A phenylalanine in a helix near the C terminus is the landmark of this site on an HTH LytTR-type domain-containing protein from Paenibacillus. Around it, helices, strands and loops present a mix of hydrophobic and polar groups.

The target: MIPIVNSQGSIMVVNISDIISISLLKGEIEIRTRTRRGRPLRSLNEYEQYLFPLGFEKASKSEIVNTNQIWRFCEQNQTLYFDKNRKIKGIKVSRRNQRNFKAL

The starting nanobody: QVQLVETGGGLVQPGGSLRLSCTASGFEYRFGLMHWVRQAPGKGLEWLSSITGISGRTSYADSVKGRFTISRDNAKNTLYLQMNSLQPDDTAVYFCARFPGGPESILGGYWGQGTQVTVSS

Folding the sequences together gives this model.
Amino acid sequence: MIPIVNSQGSIMVVNISDIISISLLKGEIEIRTRTRRGRPLRSLNEYEQYLFPLGFEKASKSEIVNTNQIWRFCEQNQTLYFDKNRKIKGIKVSRRNQRNFKAL
Amino acid sequence: QVQLVETGGGLVQPGGSLRLSCTASGFEYRFGLMHWVRQAPGKGLEWLSSITGISGRTSYADSVKGRFTISRDNAKNTLYLQMNSLQPDDTAVYFCARFPGGPESILGGYWGQGTQVTVSS
């Protein structure tokens, strides 16, 4: 469980398994689930050692994705999608990281 | 439709080795965390080991550390458990499992049907 603070200043708790991605936006960390967004109370470095063993991976220098949440990687636009209907905003994978998500 | 199918169980003498396999279908196998879990007769589920899909990070329960090795072949959609130095206490049904972080976690994890391992003289 990770406590987060949303844009209205409310504290919420999210399950790690529900996290889709963690983004670094102008030095600020944002955790996103399907229904919630917020900033964690601790630094990214403190979370990384717990998250990478649980299947989180870098998609770019500013994006960490929960690979357990990935529906598909689209090689045409280098984007990770999280649902069949693409209702959840996808995450572009940087050129450096694309080989990690392509089919073998 | 998601399927996980374990093979490789059997009867082995104490001190022996077995290699279990789990073949996966119906989902994007190579991304997600995969697990081995066992259930001894009359006991609850015991988590044994996990491996991440992309980076291959492994974790082990203390009870099997140093004796069991988890691995995966993403090209073949196959998860492996190499079990060495088997003892009677390792007798159990062994399951592979995938816990999807998918849609709102309404669904439970995906489990195979299990494969029996019996360690006996």

All structures and binding effects here are computed, not measured. Numbering is sequential along each chain, without an antibody scheme. Each replacement is made in the reference, meaning the best nanobody so far.

## Mutant 1: S105L

The predicted affinity of S105L comes out about even with the reference. In CDR3, Ser105 has no lasting target contact, while leucine rests against target Ser17. That polar partner probably offers leucine little, and serine stays.

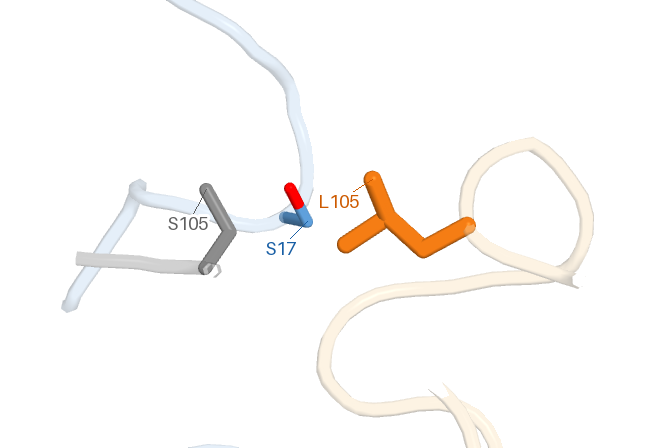
S105L beside target Ser17, with the old side chain gray, the new one orange and the target blue. These views use one predicted model apiece and draw its polar contacts as dashes; the text follows the consensus of the predictions, so the two can differ.

## Mutant 2: G102P

G102P moves predicted binding in no clear direction. Proline reaches target Leu54 from a CDR3 position where glycine has no regular partner, but the contact brings no evident benefit and is not kept.

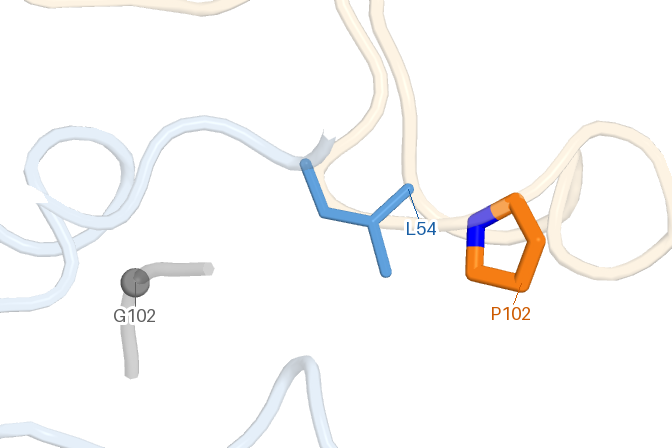
G102P beside target Leu54.

## Mutant 3: I54K

Computed affinity following I54K turns out far lower. Ile54, in CDR2, lies against target Glu57, Asn100 and Phe101, whereas the mutant has no reliable pose. Even with a glutamate nearby, a flexible, charged chain seems a poor substitute for a compact hydrophobic one.

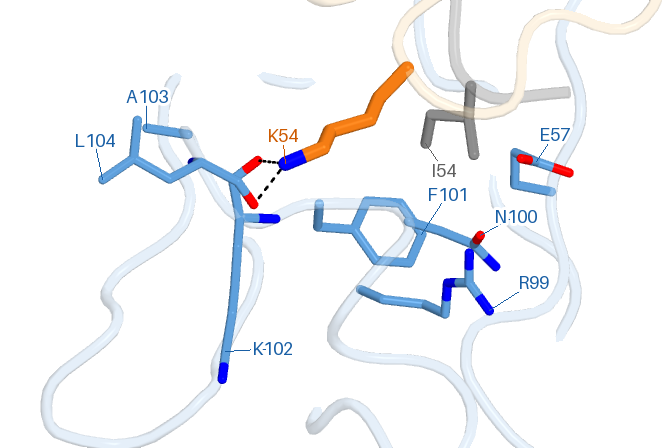
I54K with target Glu57, Asn100 and Phe101.

## Mutant 4: T52N

For T52N, predicted affinity falls. In CDR2, Thr52 fits against target Pro53 and Gly55; asparagine instead hydrogen-bonds to target Glu57. Neighboring contacts rearrange, and despite some gains, binder Ser55 loses its backbone bond to that glutamate and binder Arg57 leaves target Phe52. The new bond apparently does not repay the disturbance.

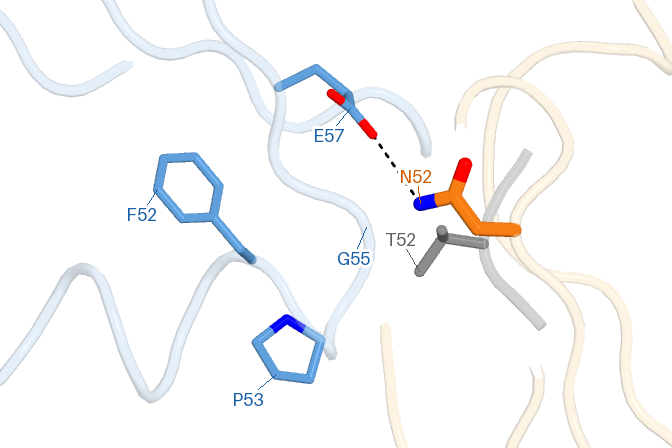
T52N with target Phe52, Pro53, Gly55 and Glu57.

## Mutant 5: R57E

With R57E in place, the target is expected to be engaged far worse. Arg57 of CDR2 leans on target Phe52, and glutamate leaves the pose uncertain. An aromatic face generally suits a positive charge better than a carboxylate, which may explain this.

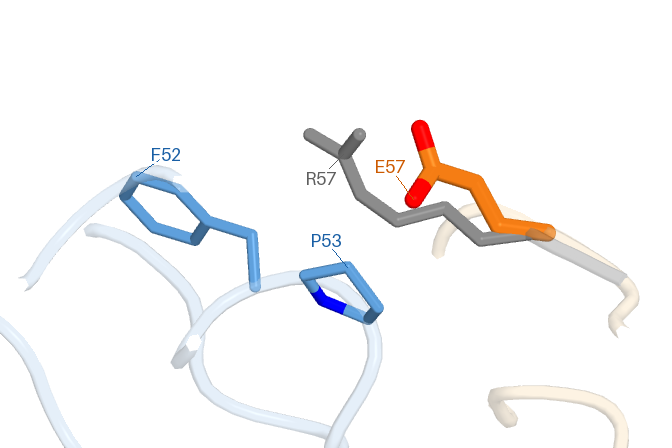
R57E with target Phe52 and Pro53.

## Mutant 6: S105E

Set against the reference, S105E comes out ahead in predicted affinity and is carried forward. Glutamate only grazes target Ser17, where serine has no stable contact. A carboxylate may suit that hydroxyl better than leucine does, though so light a touch is thin evidence.

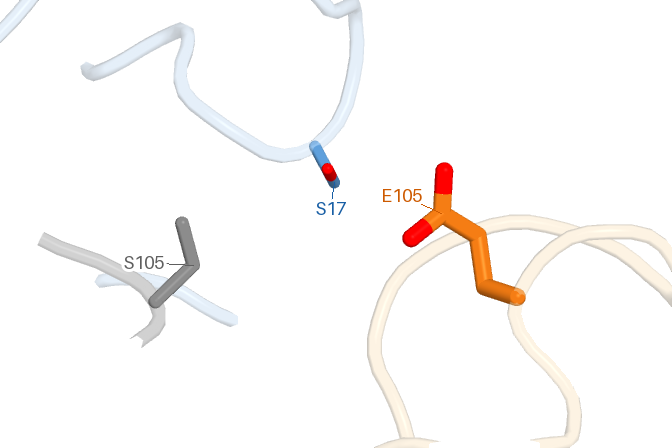
S105E beside target Ser17.

## Mutant 7: F31W

F31W sends predicted binding downward. Phe31, in CDR1, nestles among target Thr67, Ile70 and Phe101. Tryptophan keeps these and adds target Phe73, but binder Leu33 loses its backbone bond to target Asn68, and binder Arg30 switches its hydrogen bond from the backbone of target Phe101 to that of Arg99. The larger ring probably displaces the loop.

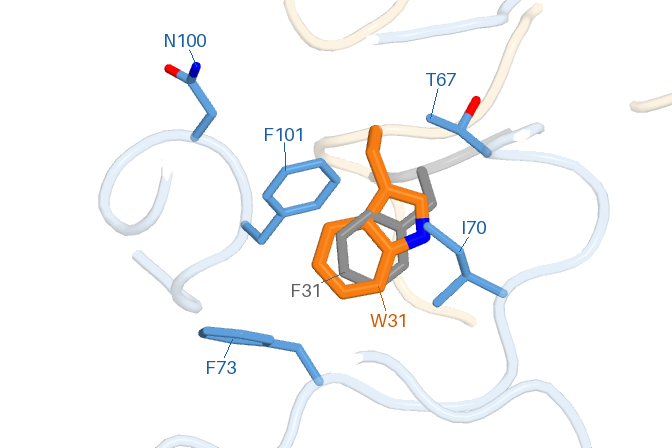
F31W among target Thr67, Ile70, Phe73 and Phe101.

## Mutant 8: R57A

Modelled affinity after R57A is lower. Alanine gives up the CDR2 arginine's contact with target Phe52 and finds no other. The penalty is milder than with glutamate, suggesting that losing the contact costs something and a negative charge costs more.

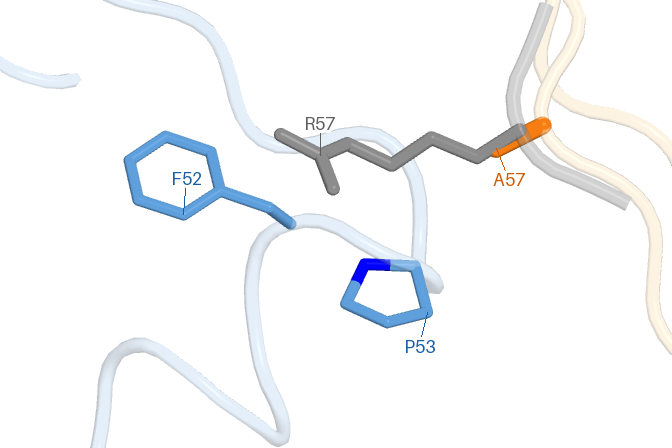
R57A with target Phe52 and Pro53.

## Mutant 9: L33Y

For L33Y, predicted affinity falls steeply. Leu33 of CDR1 meets target Leu54 and makes a backbone hydrogen bond to target Asn68. Tyrosine gives no trustworthy pose, perhaps because its long, polar-tipped ring cannot fit the leucine's space.

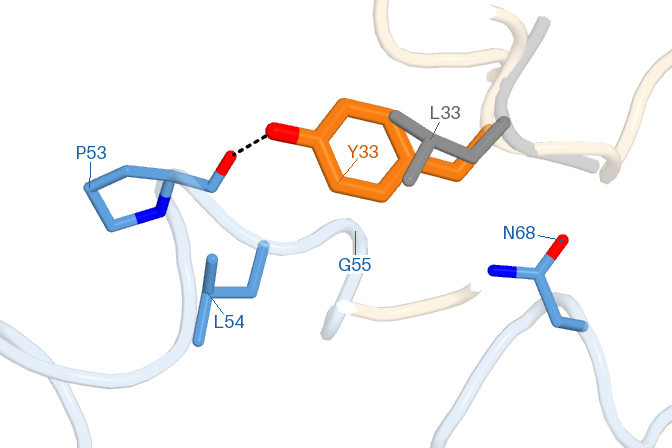
L33Y with target Leu54 and Asn68.

## Mutant 10: G101V

With G101V, the nanobody is predicted to hold the target less well. Gly101 in CDR3 brushes target Ser17 and Leu54. Valine presses on target Ile16 and Ser17, but binder Pro100 comes away from target Asn68, so the added bulk may shift the loop.

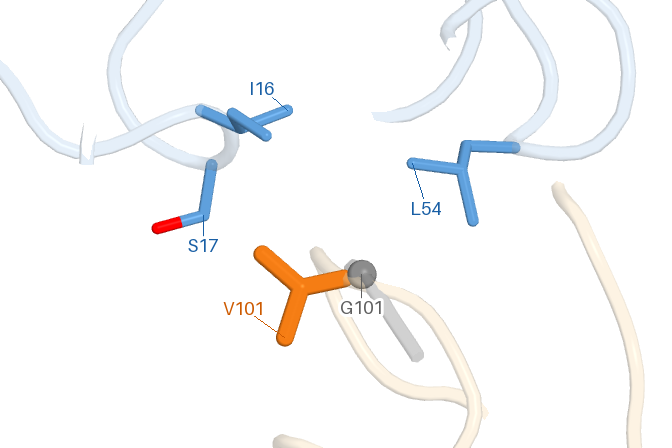
G101V with target Ile16, Ser17 and Leu54.

## Mutant 11: G108N

The computed affinity of G108N comes out ahead, and it joins S105E in the reference. Neither residue at this CDR3 position makes persistent contact with the target. Binder Arg30 picks up packing against target Lys102, but the contacts do not clearly explain the gain.

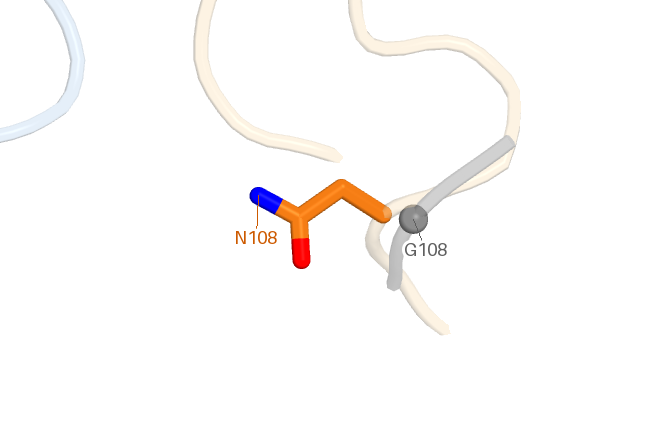
G108N, with no target residue near enough to draw.

## Mutant 12: F31M

F31M takes predicted binding sharply down. Methionine keeps the backbone bond to target Thr67 and contact with target Ile70 and Phe101, but trades packing on that threonine for target Leu104. Binder Arg30 also loses its hydrogen bonds to the target backbone. The rigid ring may be what holds this stretch of CDR1 in place.

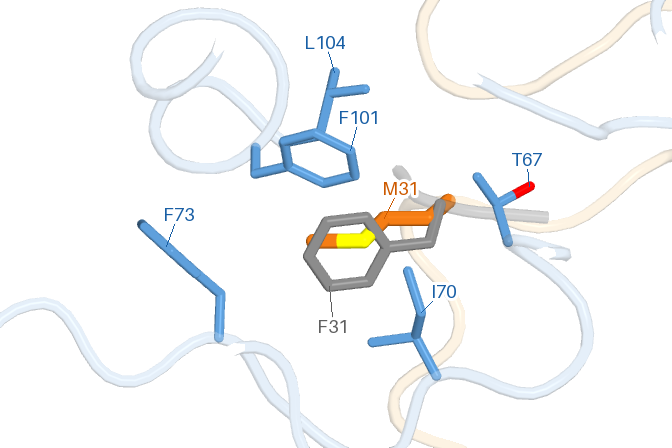
F31M among target Thr67, Ile70, Phe101 and Leu104.

## Mutant 13: P100M

Expected affinity following P100M turns out much lower. Both residues lie against target Ser17 and Asn68, and only binder Arg30's packing on target Lys102 disappears. That hardly accounts for the drop; proline's constraint on the CDR3 backbone may matter more.

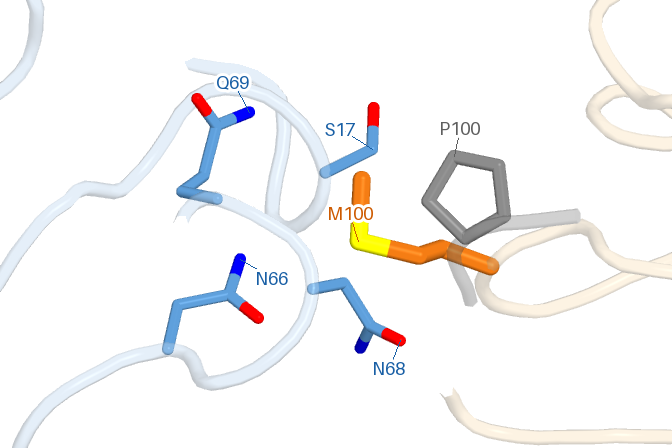
P100M with target Ser17 and Asn68.

## Mutant 14: G32M

For G32M, predicted affinity rises greatly, making this the new reference. Gly32 in CDR1 merely skims target Thr67 and Asn68, while methionine settles against the asparagine, plausibly filling space that glycine leaves empty. Binder Arg30 loses target Lys102 here too, so that contact seems dispensable.

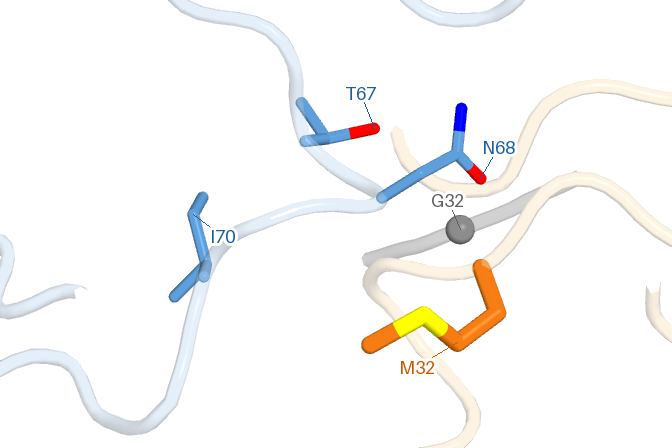
G32M with target Thr67, Asn68 and Ile70.

## Mutant 15: R30I

With R30I in place, modelled binding is weaker than the reference's. Arg30 in CDR1 hydrogen-bonds to the backbone of target Phe101 and touches target Ala103. Isoleucine contacts target Leu104 instead, and its side chain's inability to donate that bond is the likely cost.

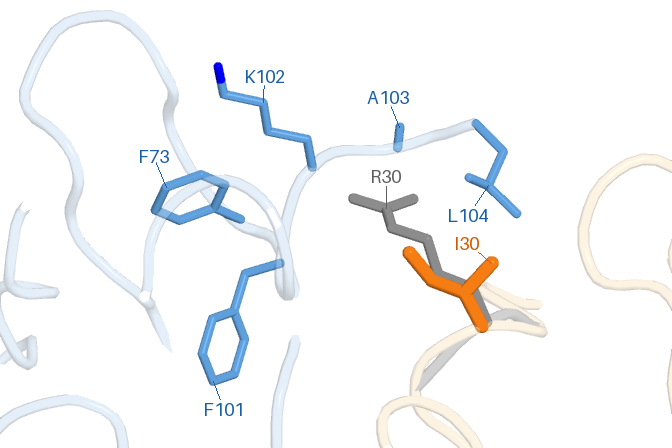
R30I with target Phe101, Ala103 and Leu104.

## Mutant 16: T52G

T52G comes out far behind in predicted affinity. It removes the side chain that sits against target Pro53 and Gly55, and no dependable pose emerges. Lost packing and a looser CDR2 could both contribute.

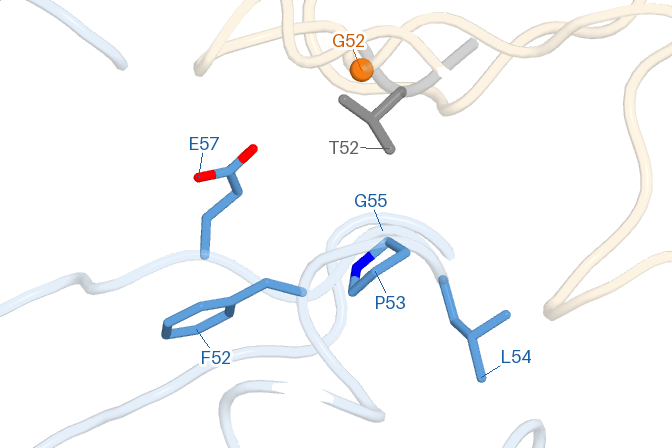
T52G with target Pro53, Gly55 and Glu57.

## Mutant 17: F31L

F31L pushes computed binding a long way down. Phenylalanine spans target Thr67, Ile70 and Phe101, while the leucine mutant cannot be placed with confidence. Taken with methionine, this suggests that hydrophobicity without the ring's shape is insufficient.

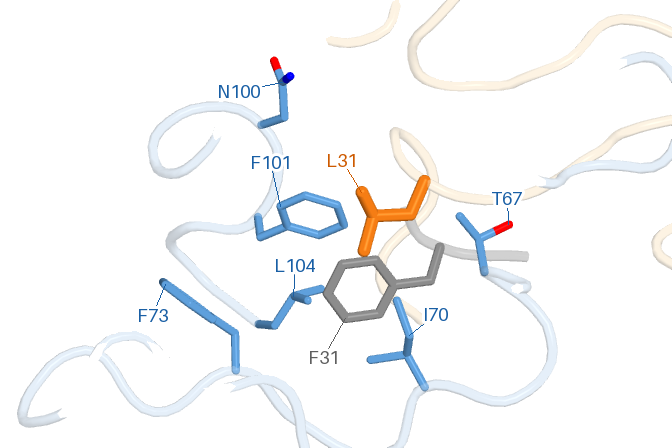
F31L among target Thr67, Ile70 and Phe101.

## What the target wants

The best design carries G32M, S105E and G108N, and is predicted to bind far better than the start: QVQLVETGGGLVQPGGSLRLSCTASGFEYRFMLMHWVRQAPGKGLEWLSSITGISGRTSYADSVKGRFTISRDNAKNTLYLQMNSLQPDDTAVYFCARFPGGPEEILNGYWGQGTQVTVSS

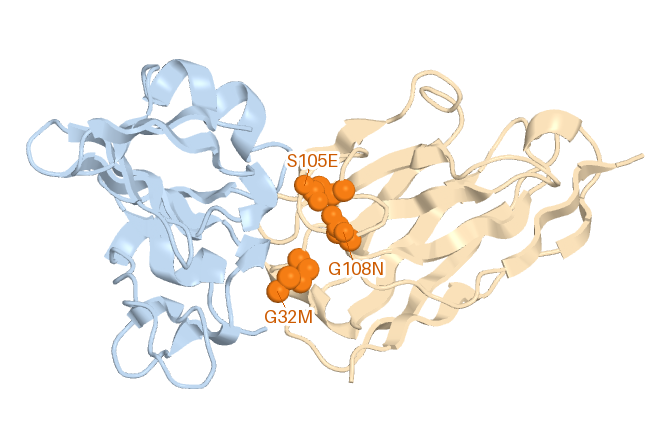
The final complex, target pale blue and nanobody pale orange, with the replaced side chains as orange spheres.

The predictions favor a closely fitted CDR1. Binder Phe31 lies against target Thr67, Ile70 and Phe101, and outperforms both a larger ring and aliphatic chains. Around it, the binder does best with Arg30 bonding to the target backbone, Met32 covering target Asn68, and Leu33 against target Leu54.

In CDR2, they favor a small, branched Thr52 against the target's Pro53 loop, a hydrophobic Ile54, and Arg57 on target Phe52. In CDR3, they favor a rigid Pro100, a minimal Gly101, and Glu105, which hydrogen-bonds to target Ser17 in the final model. Binder Asn108 seems to help indirectly.

On the binder, the predictions argue most strongly against losing the ring at 31 or the proline at 100, and against tyrosine at 33, glycine at 52, lysine at 54 and glutamate at 57. They also counsel against judging a replacement by its new contacts alone, since these can come at the expense of its neighbors' hydrogen bonds and packing.